Replacements in a minibinder against a Pedobacter LytTR family regulator

The starting design is a helical minibinder of 77 residues, modelled with its first two helices against the strands and loops of a LytTR family transcriptional regulator from Pedobacter sp., or possibly one domain of it. Every structure and binding effect here, however plausible, is computed rather than measured.

Target: MNTIKLAGVRHPLPLSHIMYVLGDGNYSDAHTDDGKRILSSMTLKTIEGQSKGLIRIHKGALVNPAFIDQAASHVLLKKRTFAFITMQDGKMLSVARRRWAMLIAWE

Starting design: NPGRMSETSRHTVRELRDLLADLERRAETEPLEEIIALVREAIEITRRFAEDPEASPIFNTVAGEFEAYLAELERAA

Computed backbone of the complex, before any changes:
């Protein structure tokens, strides 16, 4: 329901349109459900603090759980080996080990 | 910096290499066939990450690291 106002972007974006946001520490790269990318000078930390619907899966990625393709995602928590998610556009993203419990509980 | 990996790719490569190190340690105490199965799964997953053309070279390298370990395990079996 909520929107987010990204620095350098004229209009607030509905959180429901954001699939995931990638970052490198100085910029963010939001991937929206219409296949477009929106660049902003906001950091992932700032975006995470201003959004309740995006989940941090590692230092460089926030995801919207509504866009996870659960059938194409794999979590090996029982064996403590590796976890990844696949977004509905086919993007695969690994999940930092400290984030595994939060992601599984989120469902 | 030409050729600098994205943060996302760097994170994933680190996680995969940590997985390889974990499997090497676990092979000392867990059944070898179970470790082999996990290494084969890791190869498959790594090759799926390599389907991203921007990241393909590094993930093909990491897949090779798992493949070399698999060959070691199969010789020991």
């Amino acid at each position: 329901m909520n929107t987010i106002k990204l620095a350098g972007v004229r209009h607030p974006l509905p959180l429901s349109h954001i699939m995931y946001v990638l970052g490198d520490g100085n910029y963010s790269d939001a991937h929206t459900d219409d296949g477009k990318r929106i660049l902003s000078s906001m950091t992932l930390k700032t975006i995470e603090g201003q959004s309740k619907g995006l989940i941090r899966i590692h230092k460089g990625a926030l995801v919207n759980p509504a866009f996870i393709d659960q059938a194409a995602s794999h979590v090996l928590l029982k064996k403590r080996t590796f976890a990844f998610i696949t977004m509905q556009d086919g993007k695969m993203l690994s999940v930092a080990r400290r984030r595994w419990a939060m992601l599984i509980a989120w469902e | 910096n030409p050729g600098r990996m994205s943060e996302t790719s760097r994170h994933t490569v680190r996680e995969l290499r940590d997985l390889l190190a974990d499997l090497e340690r676990r092979a000392e105490t867990e059944p070898l066939e179970e470790i082999i199965a996990l290494v084969r799964e890791a190869i498959e997953i790594t090759r799926r990450f390599a389907e991203d053309p921007e990241a393909s070279p590094i993930f093909n390298t990491v897949a090779g690291e798992f493949e070399a370990y698999l060959a070691e395990l199969e010789r020991a079996a």

On binder helix 1, Glu7 lies against target Lys59 and Gly60, Thr8 and His11 meet target His58, and His11 and Thr12 hydrogen bond to target Ser94. Binder Glu15, Leu16 and Leu19 gather around target Phe82. From helix 2, Ile45, Arg48 and Phe49 cover a hydrophobic patch that includes target Phe84 and Met92. Replacements are always in the binder, and each candidate is compared with the parent sequence, the best design up to that point.

1. With Thr12Gln and Arg48Leu, predicted binding goes down. The longer Gln12 hydrogen bonds to target His58 and the Ser94 backbone, while binder His11 loses its hold on target Ser94 and Ala96. Leu48 keeps target Met92 but no longer reaches Phe84. The new bonds may not repay those losses.

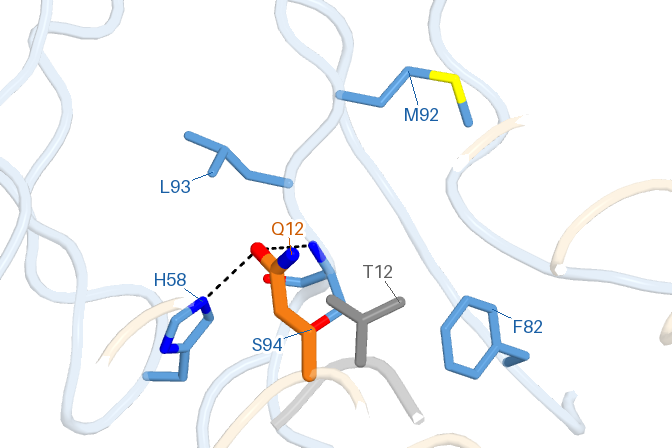
Thr12Gln is shown near target His58, Leu93 and Ser94, with the old side chain gray, the new one orange and target residues blue. Throughout, dashed lines are the polar contacts of just the one model drawn; the text counts only contacts that most of the models share.

2. After Glu7Arg and Leu19Gln, the predicted affinity is far lower, and the binder has no reliable placement. Arg7 would bring a positive charge toward target Lys59, and Gln19 would put a polar amide where leucine meets target Thr81 and Phe82. Either could be responsible.

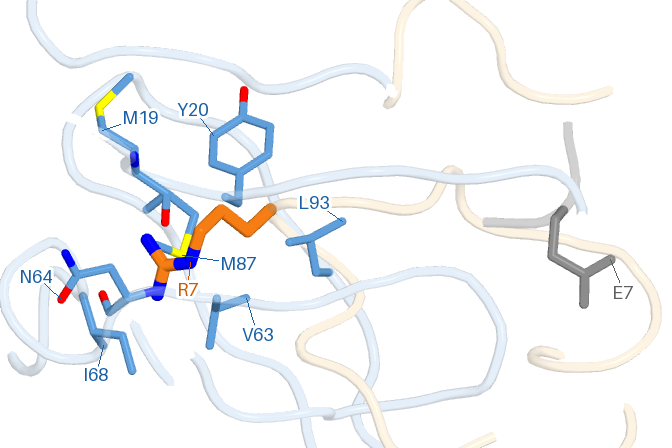
Glu7Arg, laid onto the parent's pose, is shown with target Met19, Tyr20, Val63 and Leu93.

3. The candidate with Glu15Gln, Leu38Phe and Phe49Leu is impaired in predicted binding. Gln15 trades packing against target Phe82 for hydrogen bonds to Ser94 and the Val95 backbone, and Phe38 newly reaches target Leu76 and Thr81. Leu49 keeps target Met92 but gives up Phe82, Phe84 and Leu93, and binder Leu16 shifts from target Phe82 to Phe84. The smaller side chain at 49 probably underfills this hydrophobic patch.

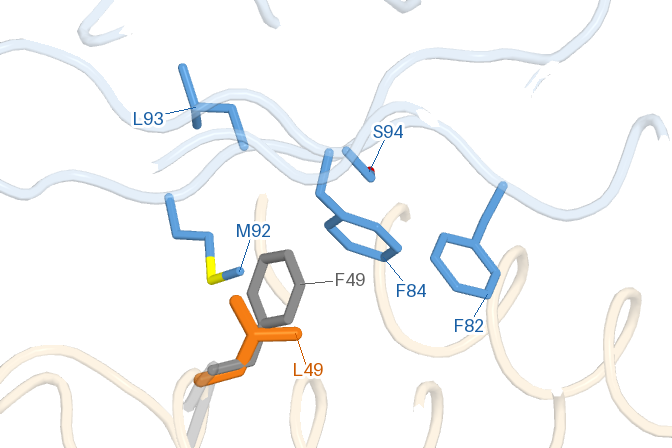
Phe49Leu is shown among target Phe82, Phe84, Met92 and Leu93.

4. Computationally, the binder carrying Glu7Pro, Arg26Ala and Asp52Thr binds very unfavorably compared with the parent sequence. Its position on the target is uncertain. Proline could distort helix 1 beside target Lys59 and Gly60, and neutral Thr52 cannot keep the aspartate's salt bridge to target Lys91. Arg26 only grazes the target in the parent sequence.

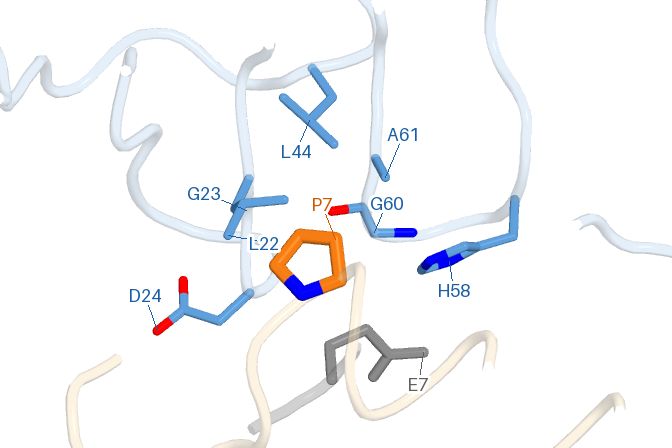
Glu7Pro, laid onto the parent's pose, is shown near target Gly23, His58 and Gly60.

5. With Leu16Ile and Arg26Thr, predicted binding drops sharply, leaving no dependable arrangement of the complex. Isoleucine is as hydrophobic as leucine, but its different shape may fit target Phe82 poorly. Both new residues also branch next to the backbone, which tends to weaken a helix.

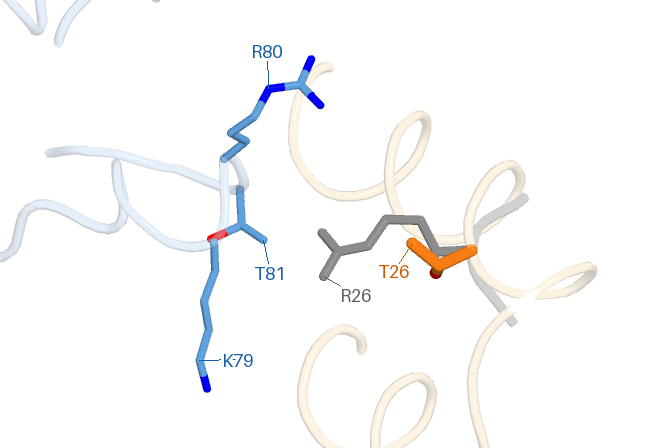
Arg26Thr, laid onto the parent's pose, is shown beside target Lys79, Arg80 and Thr81.

6. After Glu15Arg and Leu16Lys, the computed affinity is much lower, and the binder cannot be placed with confidence. Both original side chains rest against target Phe82. Lys16 would bring charge into a hydrophobic contact, and Arg15 may be repelled by nearby target Arg97 and Arg98.

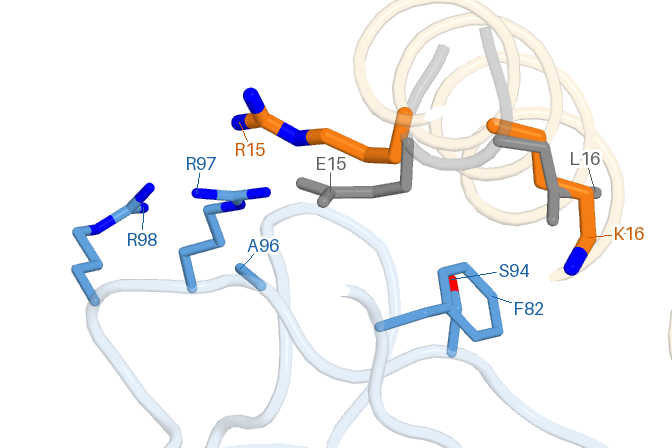
Glu15Arg and Leu16Lys, laid onto the parent's pose, are shown near target Phe82, Arg97 and Arg98.

7. The Glu7Trp, Thr8Tyr and His11Ser candidate is predicted to bind less well. Trp7 keeps target Lys59 and exchanges Gly60 for Asp24. Tyr8 spreads from target His58 to Gly60, Ala61 and Leu93 and bonds to the Ser94 backbone. Ser11 hydrogen bonds to target His58 but loses the histidine's contacts with Ser94 and Ala96, which the added aromatic bulk apparently does not make up for.

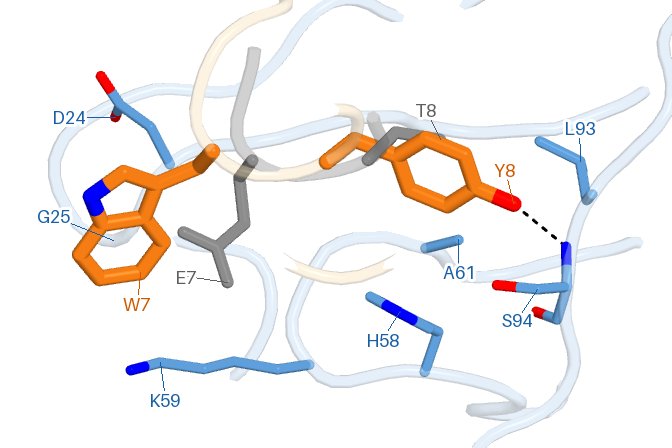
Glu7Trp and Thr8Tyr are shown with target Asp24, His58, Lys59 and Leu93.

8. In the model, the binder carrying Glu15Arg, Leu16Met and Arg26Tyr fares far worse than the parent sequence, with no trustworthy binding position. Arg15 again reverses a charge beside target Phe82, and flexible methionine may cover that ring less snugly than leucine. Tyr26 adds bulk at the edge of the site. Their effects cannot be separated.

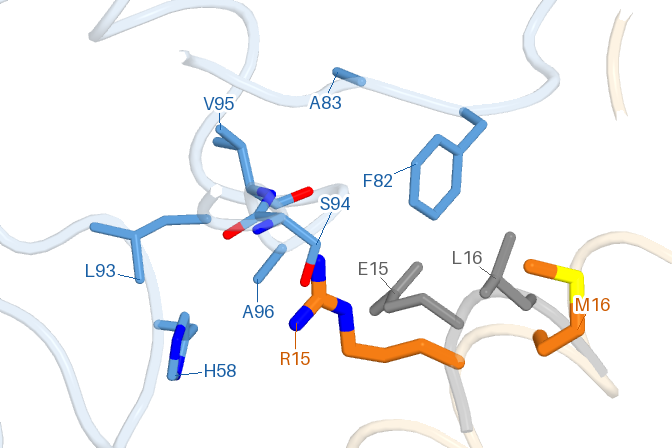
Glu15Arg and Leu16Met, laid onto the parent's pose, are shown near target Phe82, Ser94 and Ala96.

9. With Thr8Ala and Leu38Glu, predicted binding goes up. Ala8 only brushes target His58, against which threonine rests, but alanine favors a helix and may let its neighbors settle. Leu38 has no steady partner, whereas Glu38 lies against target Lys78, where a negative charge should be welcome. Either could supply the gain, and both carry forward in the new parent sequence.

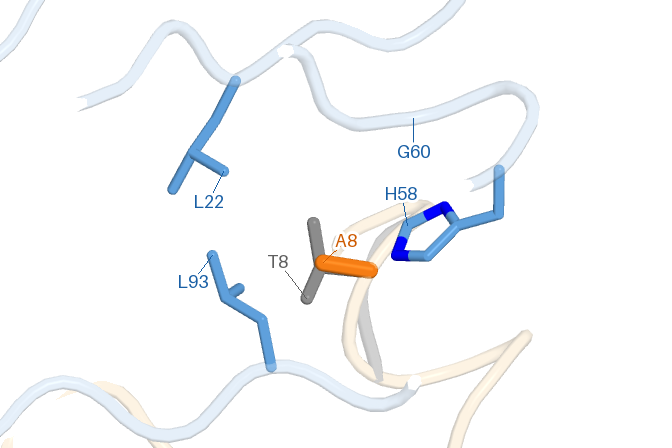
Thr8Ala is shown near target Leu22, His58, Gly60 and Leu93.

10. After Thr12Ser, Glu38Asp and Glu41Arg, the expected affinity is far lower, and the docking is unreliable. Ser12 retains a hydroxyl but lacks the methyl that may help threonine sit against target Ser94. Asp38 has less reach toward target Lys78. Arg41 replaces a glutamate lying against target Leu77 and adds positive charge beside an already basic loop.

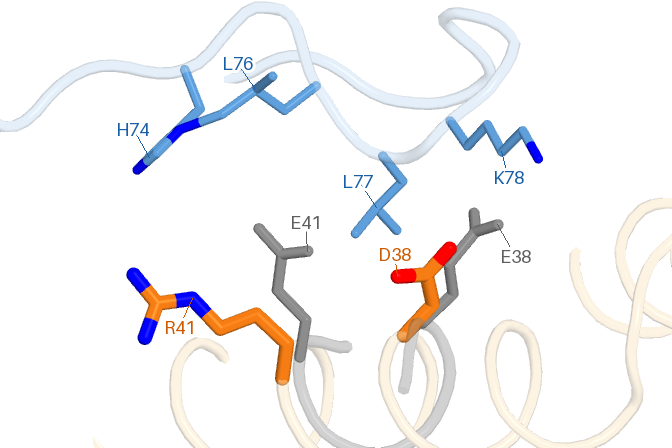
Glu41Arg and Glu38Asp, laid onto the parent's pose, are shown near target His74, Leu77 and Lys78.

11. The Glu67Arg and Tyr69Phe candidate is essentially unchanged in predicted binding. Both positions are on helix 3 and have no steady target contact before or after, which probably explains why even a charge reversal is tolerated. Binder Arg26 slips off target Lys79 at no evident cost. The parent sequence stays.

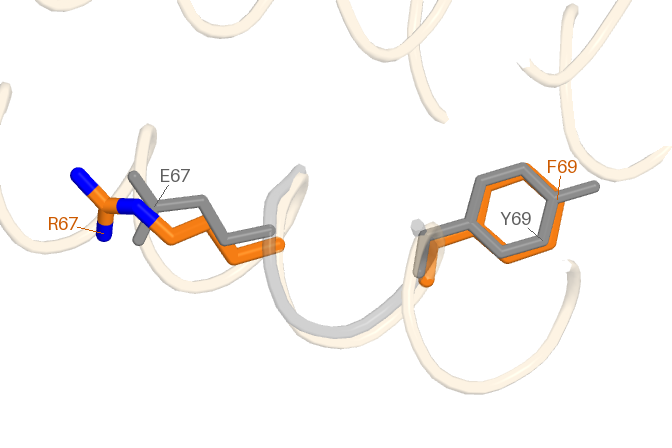
Glu67Arg and Tyr69Phe are shown with no target residue close enough to draw.

12. Computationally, the binder carrying Leu19His, Arg26Lys and Glu54Asp binds comparably to the parent sequence. His19 loses target Leu77 but keeps Phe82 and hydrogen bonds to Thr81. Lys26 bonds to the backbone of target Lys79, and Asp54 preserves the glutamate's salt bridge to target Arg37. Salt bridges also appear from binder Glu15 and Asp22 to target Arg97, and from binder Glu41 to target Arg80. They bring no net gain, and the candidate is not carried forward.

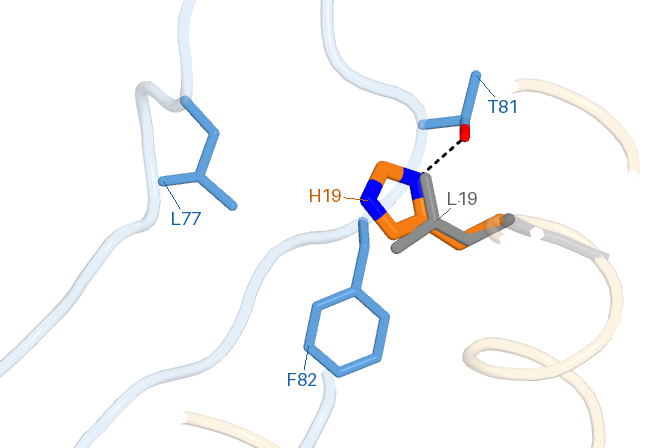
Leu19His is shown with target Leu77, Thr81 and Phe82.

13. With Glu7Leu and Asp22Thr, predicted binding declines. Leu7 keeps the glutamate's contacts with target Asp24, Lys59 and Gly60 and adds Gly23, while Thr22 loses a faint contact with target Thr81. Packing alone does not explain the result. Removing two negative charges opposite a basic surface might.

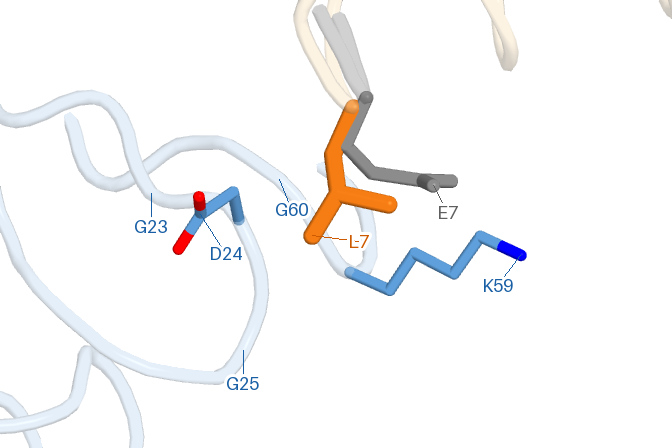
Glu7Leu is shown near target Gly23, Asp24, Lys59 and Gly60.

14. After Glu15Arg and Phe49Tyr, the predicted affinity is much lower, with no well-defined complex. Tyr49 would push a hydroxyl into the patch of target Phe82, Phe84, Met92 and Leu93, where it may lack room or a partner. However, Arg15 also appears in candidates 6 and 8, so the tyrosine cannot be singled out.

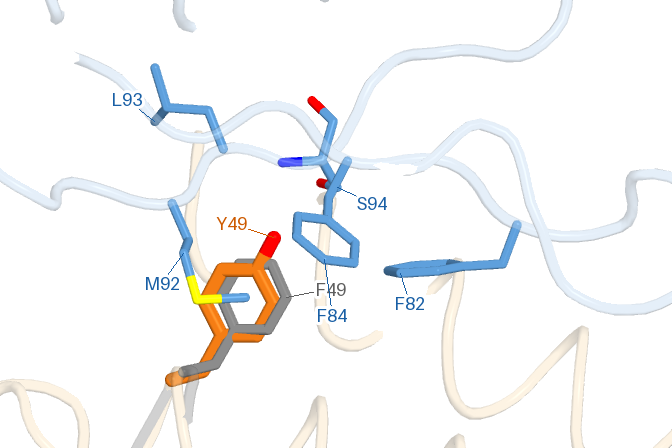
Phe49Tyr, laid onto the parent's pose, is shown among target Phe82, Phe84, Met92 and Leu93.

15. The Thr12Ser and Arg26Asn candidate is severely impaired in predicted binding, and its placement is unresolved. Asn26 may be too short to follow arginine to target Lys79, though candidate 11 suggests that contact is dispensable. Ser12 is shared with candidate 10, which points, without proof, to threonine's fit against target Ser94.

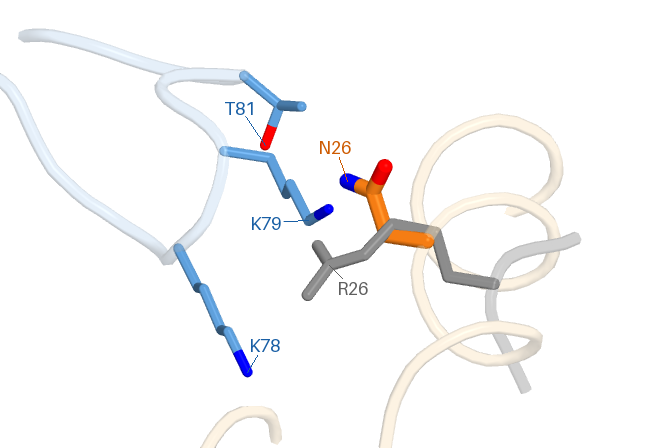
Arg26Asn, laid onto the parent's pose, is shown near target Lys78, Lys79 and Thr81.

16. In the model, the binder carrying Arg26Lys, Glu30Leu and Glu54Leu binds far less favorably than the parent sequence. Position 26 leaves target Lys79 and just skims Thr81, Leu30 loses a slight contact with target Lys79, and Leu54 forfeits the salt bridge to target Arg37. Since candidate 12 tolerates Lys26 and keeps that bridge, the lost loop acids are the likelier cause.

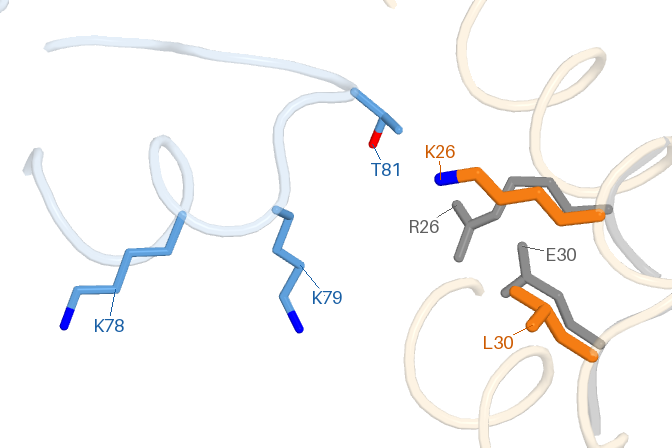
Arg26Lys and Glu30Leu are shown near target Lys78, Lys79 and Thr81.

17. With Ser9Asp, Arg25Ala and Phe59Leu, predicted binding rises. None of these positions, two on helix 1 and one on helix 3, touches the target steadily before or after, so direct contacts do not explain the gain. A more negative binder may suit the basic site, or the helices may pack together better. All three replacements are kept.

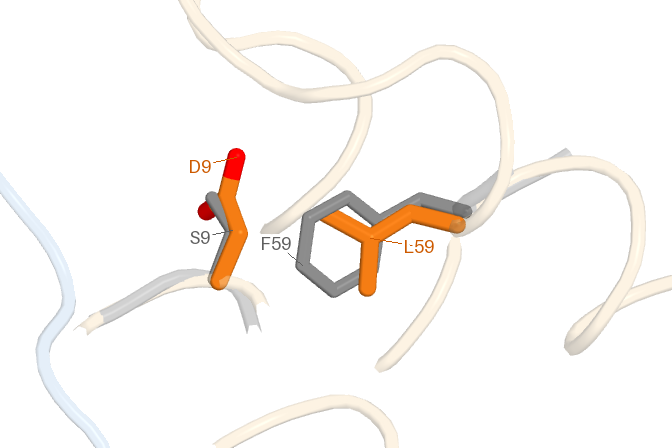
Ser9Asp and Phe59Leu are shown with no target residue close enough to draw.

Candidate 17 is the best design overall, with a confidently modelled interface and far better predicted binding than the start. It carries Thr8Ala, Ser9Asp, Arg25Ala, Leu38Glu and Phe59Leu.

Final design: NPGRMSEADRHTVRELRDLLADLEARAETEPLEEIIAEVREAIEITRRFAEDPEASPILNTVAGEFEAYLAELERAA

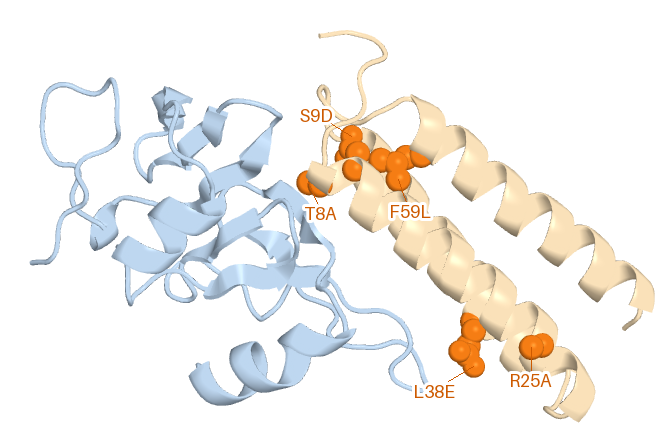
The whole final complex shows the target in pale blue, the binder in pale orange and the side chains that differ from the start as orange spheres.

The predictions favor a hydrophobic center on the binder, with Phe49 across target Phe82, Phe84, Met92 and Leu93, Ile45 on target Phe84, and Leu16 and Leu19 on target Phe82. Histidine is tolerated at 19. Beside this center, they favor His11 and Thr12 hydrogen bonding to target Ser94, with a small residue at 8.

Around the rim they favor acidic side chains: binder Glu7 by target Lys59, Glu34 and Glu38 by target Lys78, Glu41 by target His74, Asp52 by target Lys91, and glutamate or aspartate at 54 by target Arg37. Because the replacements come in groups, each preference is an inference. The predictions argue against arginine at 7, 15 or 41, neutral substitutes for the rim acids, and reshaping positions 11, 12, 16 or 49, even conservatively.